A patch of protein that mixes greasy side chains with exposed backbone and scattered charges posed an awkward chemical problem: a binder had to cover the nonpolar surface without stranding polar groups away from water. The patch belonged to a bacterial ester cyclase, and the binder was a nanobody of 118 residues.

Target sequence: MSRENEELVRRLMTEVWNERKFDAIDELCSETFVIHDPSAPLLPTGPDAAKLYIGAFIAAFPDAKVEIHDLFAAGDRVALRWSAAGTHRGELNGIPPTHRHVSFTGLAIYRLANGRIEEDWVSADMLGLLQQLGALPG

Starting nanobody: EVQLVESGGGLVQAGGSLRLSCAASGFTFSSFMMGWYRQAPGKQRVVVASINELGFTGYPDSVKGRFTISRDNAKNTVYLQMNSLKPEDTAVYYCAKQELFMGPEPHWGQGTQVTVSS

In silico complex, binder last:
């Protein structure tokens, strides 16, 4: 169960985020899946939410690569410490492509049920990302 | 200046269909997630369809299977096809430009009224 839950989250990172296998989302995420990200409050539920969210990021950073630094399960939860890197080649938050290479970190907690991902609570260093893009003072 | 102009609203009988259009200008249309929202009298504005830069779409359960969002990047236009309309779909419908990651709120159009009579 906890090993299986860790593997589901690992597949999301590798197959979807790094390999662009968006159809895998239909297998990995439940029909009631919810993404909790304060920067993206208007997502629908279900696999569509993941496709919308991940697709928007990949459009801005077509070469995005996610690295797993910590991944462990406790009960029905999986904790993930990650980093992401990419080149800013598409518009993001009204910022035209800067072509800058960026690298930033984040944390997520996933809730798993019935062999599927049900919820994702994500917090990313958006301040660091925007600073690297030249979008904030300093 | 960002401009979003909705059209295609009106009065329709229950079970009928409408197609809404939103003409966009003042930004690089193909680079943004677009959406349709609605606000019924006395209610909060809620999302009814979203479409991202790669063409993925999403809908809440209340309209899934009845509403279809699409975009034409060559015409800077987003559409909402609404089928099998019900009286509870009566609302002002707003086109929205969504900014992910630290956006304060969507950029809204003026809205177009849809009224579904029983």
């Amino acid at each position: 169960m906890s090993r299986e839950n860790e593997e589901l989250v690992r597949r999301l990172m590798t197959e979807v985020w790094n390999e662009r296998k968006f159809d895998a989302i239909d297998e990995l995420c439940s029909e009631t899946f919810v993404i909790h990200d304060p920067s993206a409050p208007l997502l629908p539920t279900g696999p569509d939410a993941a496709k919308l969210y991940i697709g928007a990021f990949i459009a801005a950073f077509p070469d995005a690569k996610v690295e797993i630094h910590d991944l462990f399960a406790a009960g029905d939860r999986v904790a993930l410490r990650w980093s992401a890197a990419g080149t800013h080649r598409g518009e993001l938050n009204g910022i035209p492509p800067t072509h800058r290479h960026v690298s930033f970190t984040g944390l997520a907690i996933y809730r798993l049920a019935n062999g599927r991902i049900e919820e994702d609570w994500v917090s990313a260093d958006m301040l660091g990302l925007l600073q690297q893009l030249g979008a904030l003072p300093g | 200046e960002v401009q979003l102009v909705e059209s295609g609203g009106g009065l329709v009988q229950a079970g009928g269909s409408l197609r809404l259009s939103c003409a966009a200008s003042g930004f690089t249309f193909s680079s943004f997630m677009m959406g349709w929202y609605r606000q019924a009298p006395g209610k909060q504005r809620v999302v009814v369809a979203s479409i991202n830069e790669l063409g993925f779409t999403g809908y809440p359960d209340s309209v899934k299977g009845r509403f279809t969002i699409s975009r034409d990047n060559a015409k800077n236009t987003v559409y909402l096809q609404m089928n099998s309309l019900k009286p509870e779909d009566t609302a002002v419908y707003y086109c929205a430009k969504q900014e992910l990651f630290m956006g304060p709120e969507p950029h809204w159009g003026q809205g177009t009224q849809v009224t579904v009579s029983s």

Residues were numbered sequentially along each chain, not by an antibody scheme. Every structure and binding effect here, however believable, was computed rather than measured.

At the start, the nanobody's CDR2 loop lay against a helical face of the target that included Lys51, Leu52, Gly55 and Ala59. Its CDR3 loop reached the target's Phe57 and the loops around Ser39 and Asn93. Each variant was built from, and compared with, the best design so far, called the incumbent.

With M33V, E53F and L54N in place, the target was predicted to be engaged less well than by the incumbent. The binder's Met33 had rested on target Leu52, its Leu54 had covered target Gly55 and Ala59, and its Glu53 had grazed the same helix. The variant yielded no reliable pose, so no single swap could be blamed.

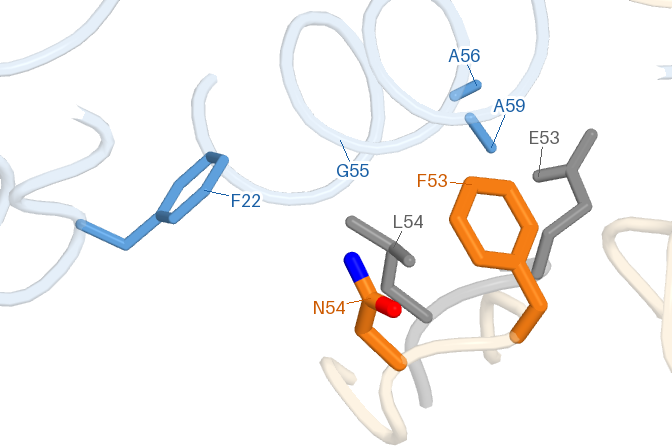
The E53F and L54N swaps near target Phe22, Gly55, Ala56 and Ala59, with old side chains in gray, new ones in orange and target residues in blue. Throughout, dashed lines are the polar contacts of just the one model drawn; only those that persist from model to model count as bonds in the text.

E53W alone was best thought of as a downgrade to predicted binding. The binder's Glu53 had only brushed target Ala56 and Ala59, and with tryptophan there the complex could not be placed with confidence. Alanines offer a nonpolar surface, but a rigid indole may have been too bulky to sit against this one.

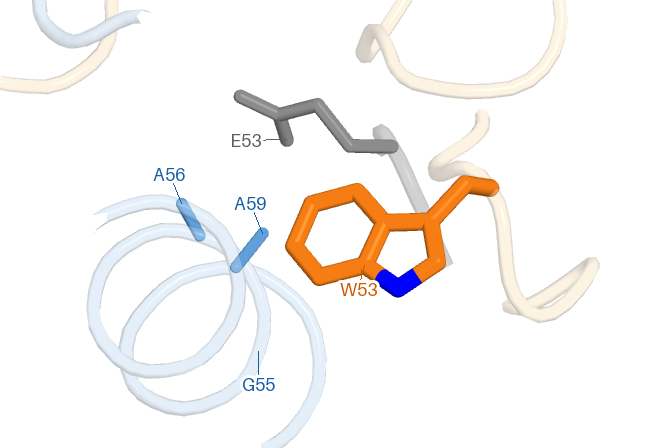
The E53W swap beside target Gly55, Ala56 and Ala59.

What E53Q did, basically, was boost predicted binding. Where glutamate had hardly reached target Ala56 and Ala59, glutamine settled against both. The two side chains are nearly the same size, but an amide is easier to withdraw from water than a carboxylate, which plausibly suited this uncharged spot. The variant became the incumbent.

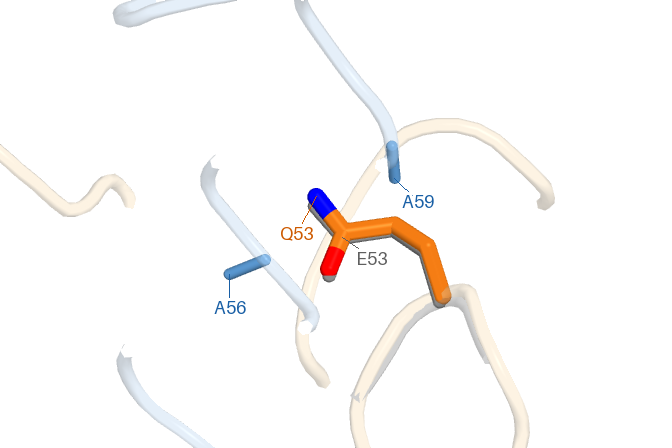
The E53Q swap beside target Ala56 and Ala59.

Next under evaluation were N52I, F101T and G103H, and the result was a looser predicted binder than the incumbent. The binder's Asn52 had hydrogen-bonded to the backbone of target Lys51 and Leu52, whereas isoleucine could only lean on the helix. Its Phe101 had nestled among target Tyr53, Phe57, Leu92 and Met126, with backbone hydrogen bonds to Ser39 and Asn93; threonine merely rested against those last two. Binder His103 skimmed target Asn93, and CDR1 lost contacts. Either the missing hydrogen bonds or the missing ring could have accounted for the decline.

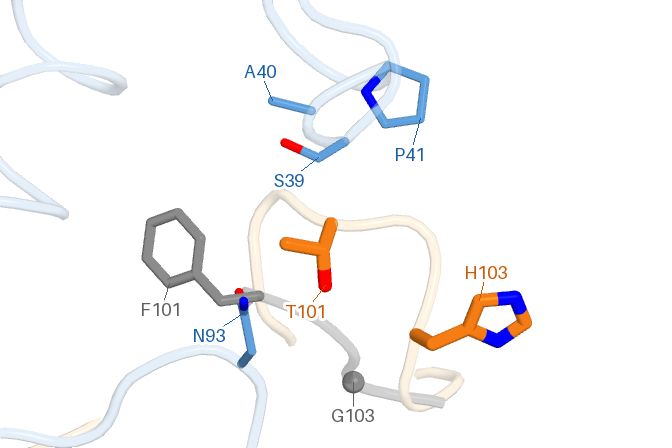
The F101T and G103H swaps near target Ser39, Ala40, Pro41 and Asn93, with the old binder laid onto the new pose.

The F56Y, F101Y mutant was expected to bind about as the incumbent did. Binder Tyr56 kept the phenylalanine's contacts with target Phe22 and Lys51. Binder Tyr101 stayed among target Tyr53, Phe57 and Leu92, giving up the bonds to Ser39 and Asn93 while bonding to the backbone of Tyr53. Nearby, the binder's Glu99 gained hydrogen bonds to the target backbone but approached the like charge of target Glu91. Gains and losses apparently balanced, and the swaps were not kept.

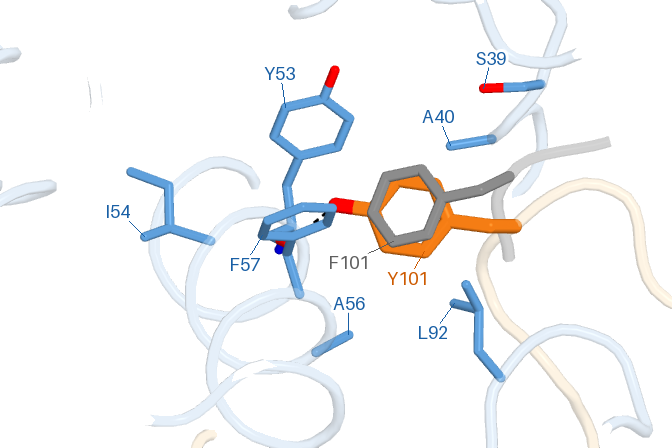
The F101Y swap among target Ser39, Ala40, Tyr53, Ala56, Phe57 and Leu92.

Checked by computation, Q98N looked like a wash. The binder's Gln98 had made only glancing contact with target Leu42, and the shorter asparagine found no lasting partner. There seemed to have been little to lose, and the incumbent stayed.

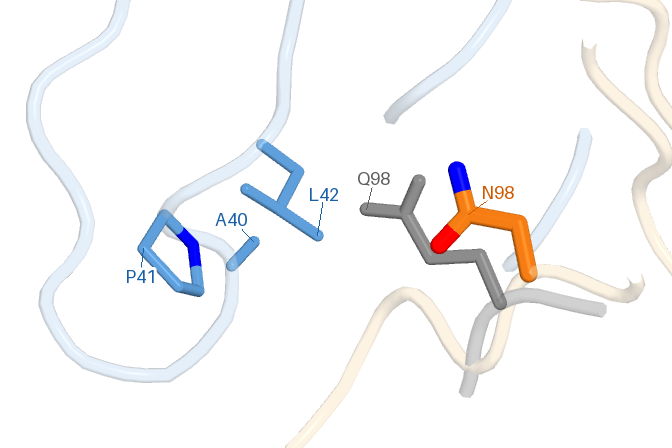
The Q98N swap near target Ala40, Pro41 and Leu42.

With S31Y and F56W in place, the modelled hold on the target was worse than the incumbent's. Both larger side chains touched more: binder Tyr31 added target Pro97 to Glu91, and binder Trp56 added target Gly55 to Phe22 and Lys51. However, the binder's Asn52 lost its hydrogen bonds to the helix, and its Phe101 lost the one to target Asn93. The added bulk may have nudged the partners out of the close alignment that hydrogen bonds require.

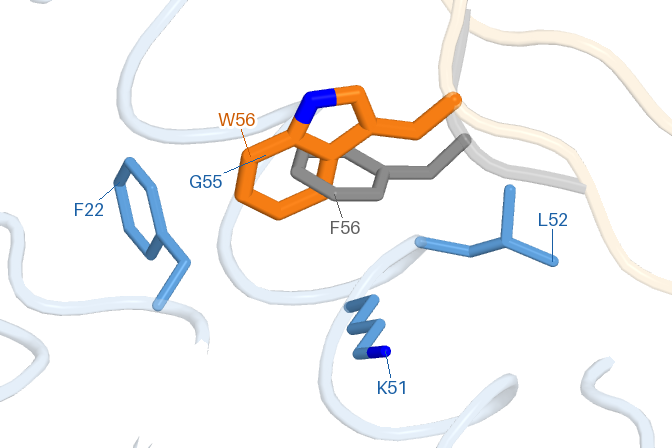
The F56W swap beside target Phe22, Lys51, Leu52 and Gly55.

S50R, L54I and F56V together amounted to a large downgrade in predicted binding. The binder's Ser50 had sat against target Leu52, its Leu54 against Gly55 and Ala59, and its Phe56 against Phe22 and Lys51. No trustworthy pose emerged afterward. A long, charged arginine and two beta-branched residues may have fitted the helical face poorly, though their effects could not be separated.

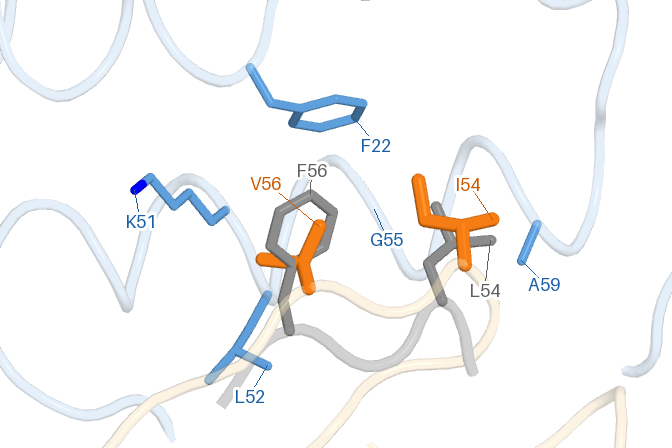
The L54I and F56V swaps near target Phe22, Lys51, Leu52, Gly55 and Ala59.

What S31T and Q53E did was sharply reduce predicted binding. The binder's Ser31 had touched target Glu91, and its Gln53 had lain on target Ala56 and Ala59; the variant had no dependable pose. A penalty for restoring the charge at position 53 agreed with the E53Q result, but the threonine may have contributed too.

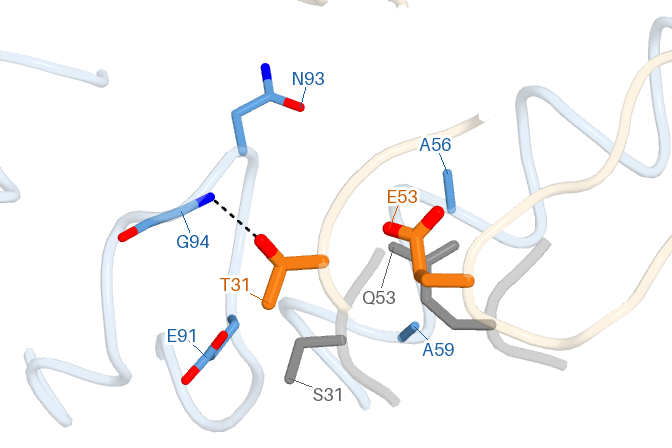
The Q53E and S31T swaps with target Ala56, Ala59, Glu91, Asn93 and Gly94.

When N52P, Y59R and E99R were evaluated, the result was a far looser predicted binder than the incumbent. Beforehand, binder Asn52 had bonded to the helix backbone, binder Tyr59 had grazed target Pro44 and Asp48, and binder Glu99 had leaned on target Asn93. Proline cannot donate a hydrogen bond and also constrains its own loop. That made it a reasonable suspect, but with no credible pose and two arginines arriving alongside it, the cause remained open.

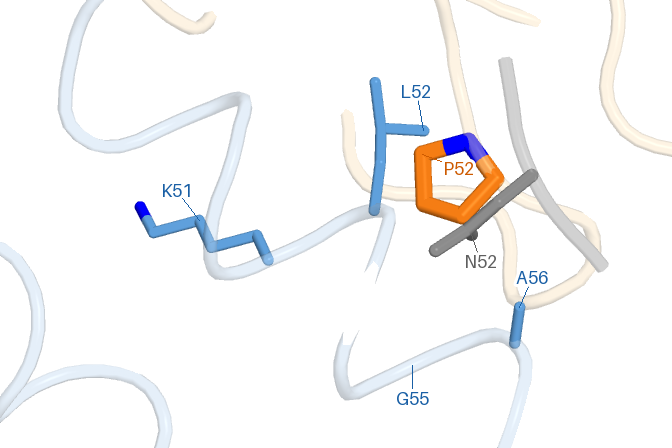
The N52P swap beside target Lys51, Leu52, Gly55 and Ala56.

The Q98E, E99K, M102R mutant was predicted to bind much as the incumbent did. Binder Glu98 lost the faint contact with target Leu42, and binder Lys99 only skimmed Asn93 and Gly94 of the target. Binder Arg102 exchanged methionine's contacts with target Met126 and Leu130 for packing on Ser39 and a hydrogen bond to its backbone. Other contacts came and went across the interface. This stretch of CDR3 seemed tolerant of charge changes, but none was carried forward.

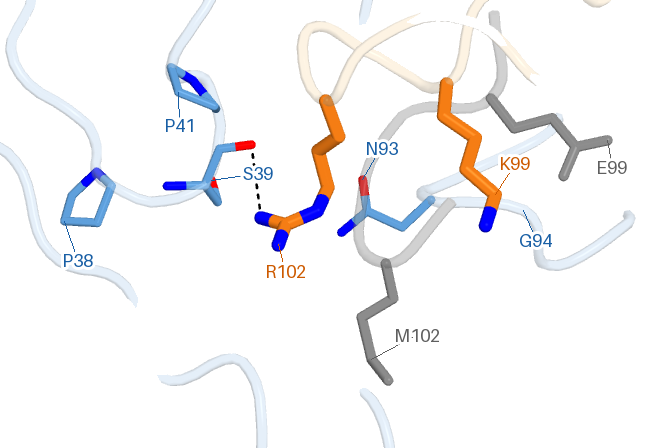
The M102R and E99K swaps near target Pro38, Ser39, Pro41, Asn93 and Gly94, with the old binder laid onto the new pose.

Put through the calculation, F56Y, G58A and Y59N looked like an upgrade to binding. Binder Tyr56 still lay on target Phe22 and Lys51, and binder Ala58 pressed on target Asp48, which glycine had scarcely reached. Binder Asn59 gave up tyrosine's light touch on target Pro44 and Asp48. Elsewhere, CDR1 lost contacts, and the binder's Glu99 moved from target Asn93 to bond with the backbone of Gly94, near Glu91. These shifts singled out no swap, and all three entered the new incumbent.

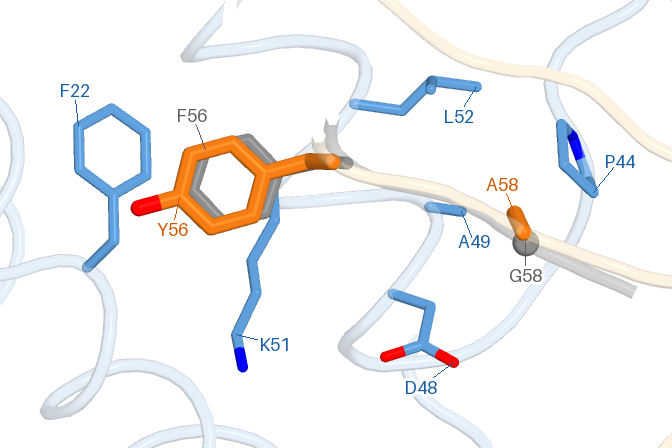
The F56Y and G58A swaps near target Phe22, Pro44, Asp48, Lys51 and Leu52.

With M33Q, L100W and F101N in place, predicted engagement of the target was far worse than the incumbent's. The binder's Met33 had covered target Leu52, its Leu100 had met Ala40, Leu43 and Tyr53, and its Phe101 had met Ala40, Tyr53, Phe57 and Leu92. No convincing pose survived. Making two greasy residues polar while enlarging the third probably disrupted the nonpolar center of the interface.

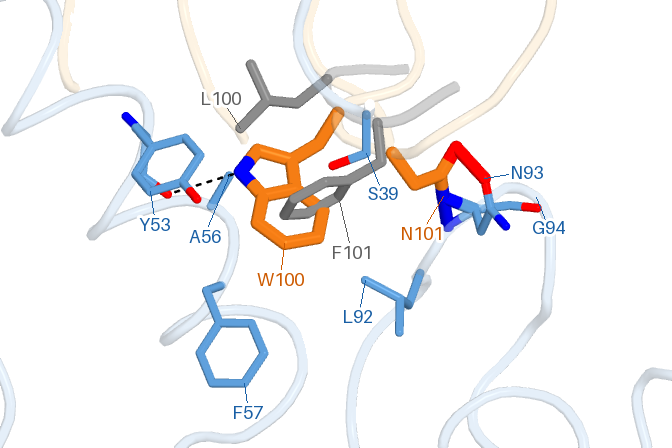
The L100W and F101N swaps among target Ser39, Tyr53, Ala56, Phe57, Leu92 and Asn93.

Y56F, A58G and Q98N could be thought of as a neutral set for predicted binding. Binder Phe56 retained target Phe22 and Lys51, binder Gly58 eased away from target Asp48, and position 98 had no steady partner before or after. Little else moved, and the incumbent remained.

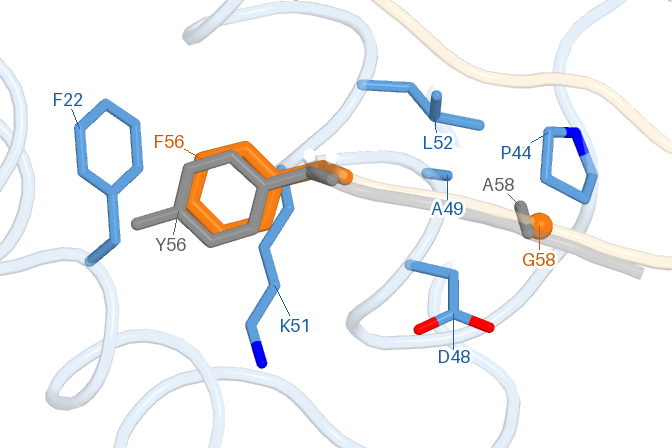
The Y56F and A58G swaps near target Phe22, Pro44, Asp48, Lys51 and Leu52.

The net effect of S31T, L100N and P104L was to reduce predicted binding. Binder positions 31 and 104 remained on the fringe, by target Glu91 and Asn93 respectively. The conspicuous change was at binder position 100, where asparagine left target Ala40, Leu43 and Tyr53 to hydrogen-bond with Glu91 and rest on Asn93. New polar bonds must compete with water, and these may not have repaid the lost nonpolar packing.

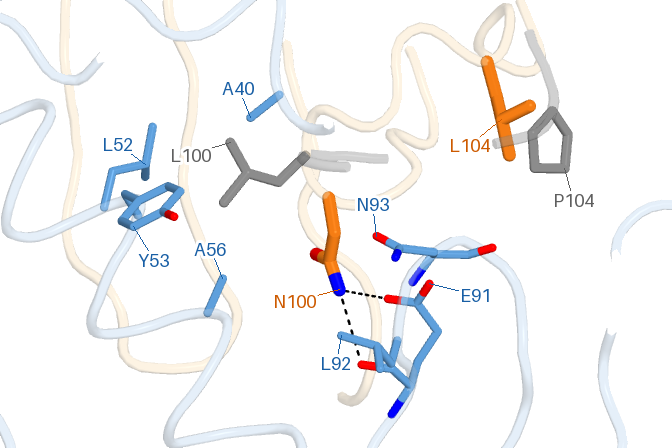
The L100N and P104L swaps with target Ala40, Tyr53, Glu91, Leu92 and Asn93.

E99D was evaluated alone, and the result was about as tight a predicted binder as the incumbent. The shorter acid kept the hydrogen bond to the backbone of target Gly94, rested on Asn93 and no longer sat close to Glu91. Easing that apparent repulsion brought no clear benefit, and the variant was set aside.

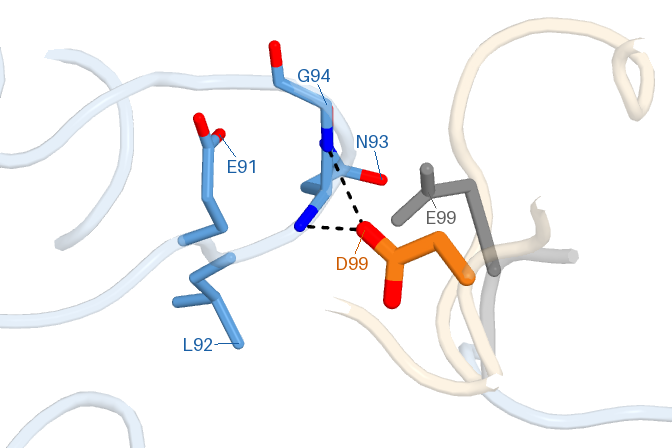
The E99D swap beside target Glu91, Leu92, Asn93 and Gly94.

The Y56F, A58G mutant was expected to bind more avidly than the incumbent, and replaced it. Binder Phe56 held target Phe22 and Lys51 as tyrosine had, binder Gly58 loosened its contact with target Asp48, and binder Leu100 picked up target Ala56. These reversions left Y59N as the only difference from the E53Q design, so the gain over that design pointed to Asn59, although its lack of target contacts left the reason unclear. The same reversions had been neutral when accompanied by Q98N, hinting that their benefit depended on context.

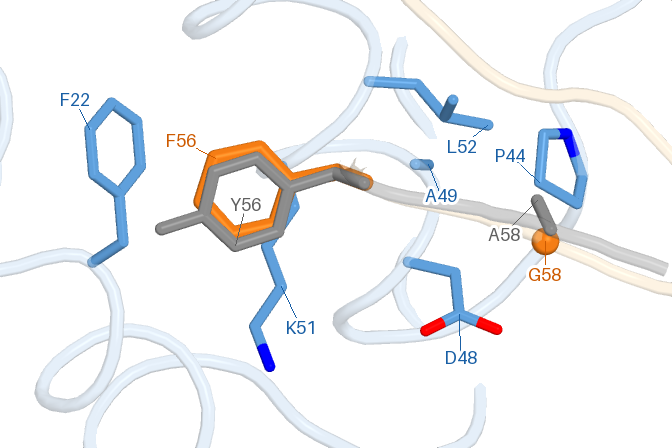
The Y56F and A58G swaps beside target Phe22, Pro44, Asp48, Ala49, Lys51 and Leu52.

Checked in the model, F29V, Q98N and E99D looked like a binding upgrade, and all were kept. Binder position 29 had no steady target contact with either side chain. Binder Asn98 now reached target Pro41, while binder Asp99 lost the bond to target Gly94 and only brushed Asn93. Farther off, the binder's Met33 gained target Leu43, its Lys64 formed a salt bridge with target Asp48, and its Phe101 regained the backbone bond to target Ser39, although its Leu100 left target Leu43 and Tyr53. Since Q98N and E99D had each been neutral alone in earlier incumbents, either F29V or the combination may have reseated the loops.

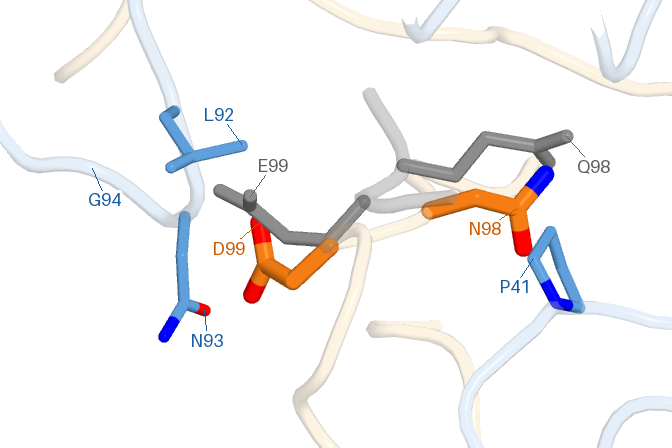
The E99D and Q98N swaps near target Pro41, Leu92, Asn93 and Gly94.

That variant was the best overall, carrying F29V, E53Q, Y59N, Q98N and E99D. Its predicted binding was far better than that of the starting nanobody, and its interface was modelled with confidence.

Final nanobody: EVQLVESGGGLVQAGGSLRLSCAASGFTVSSFMMGWYRQAPGKQRVVVASINQLGFTGNPDSVKGRFTISRDNAKNTVYLQMNSLKPEDTAVYYCAKNDLFMGPEPHWGQGTQVTVSS

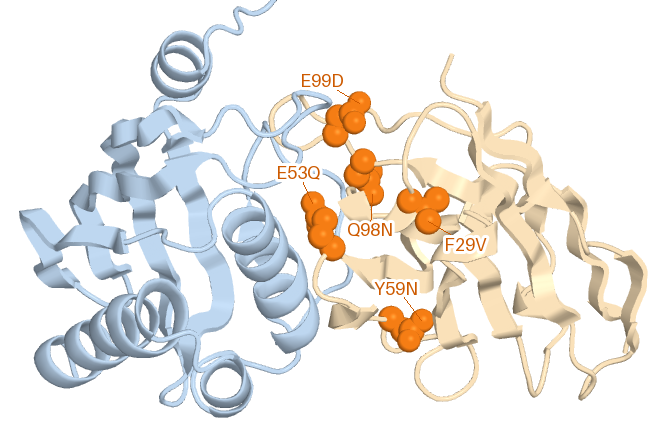
The whole final complex, with the target in pale blue, the binder in pale orange and the side chains that differ from the start as orange spheres.

On the target's helical face, the predictions favored a close, largely uncharged fit. The binder's Asn52 supplied hydrogen bonds to the backbone of target Lys51 and Leu52, and a neutral, medium-sized Gln53 covered target Ala56 and Ala59, the preference best supported by single swaps. Binder Met33 and Leu54 added nonpolar cover, and position 56 accepted phenylalanine or tyrosine against target Phe22 and Lys51. At binder position 59, asparagine was preferred to tyrosine.

In CDR3, the predictions favored an aromatic residue at 101, with phenylalanine lying against target Phe57, Leu92 and Met126 and its backbone paired with Ser39. Leucine at binder position 100 stayed in every incumbent despite shifting contacts, while positions 98, 99 and 102 were more forgiving. The choices to avoid were an acid or a very large ring at 53 and, judging only from combined swaps, replacing Asn52, putting tryptophan or valine at 56, or placing small polar residues at 100 and 101.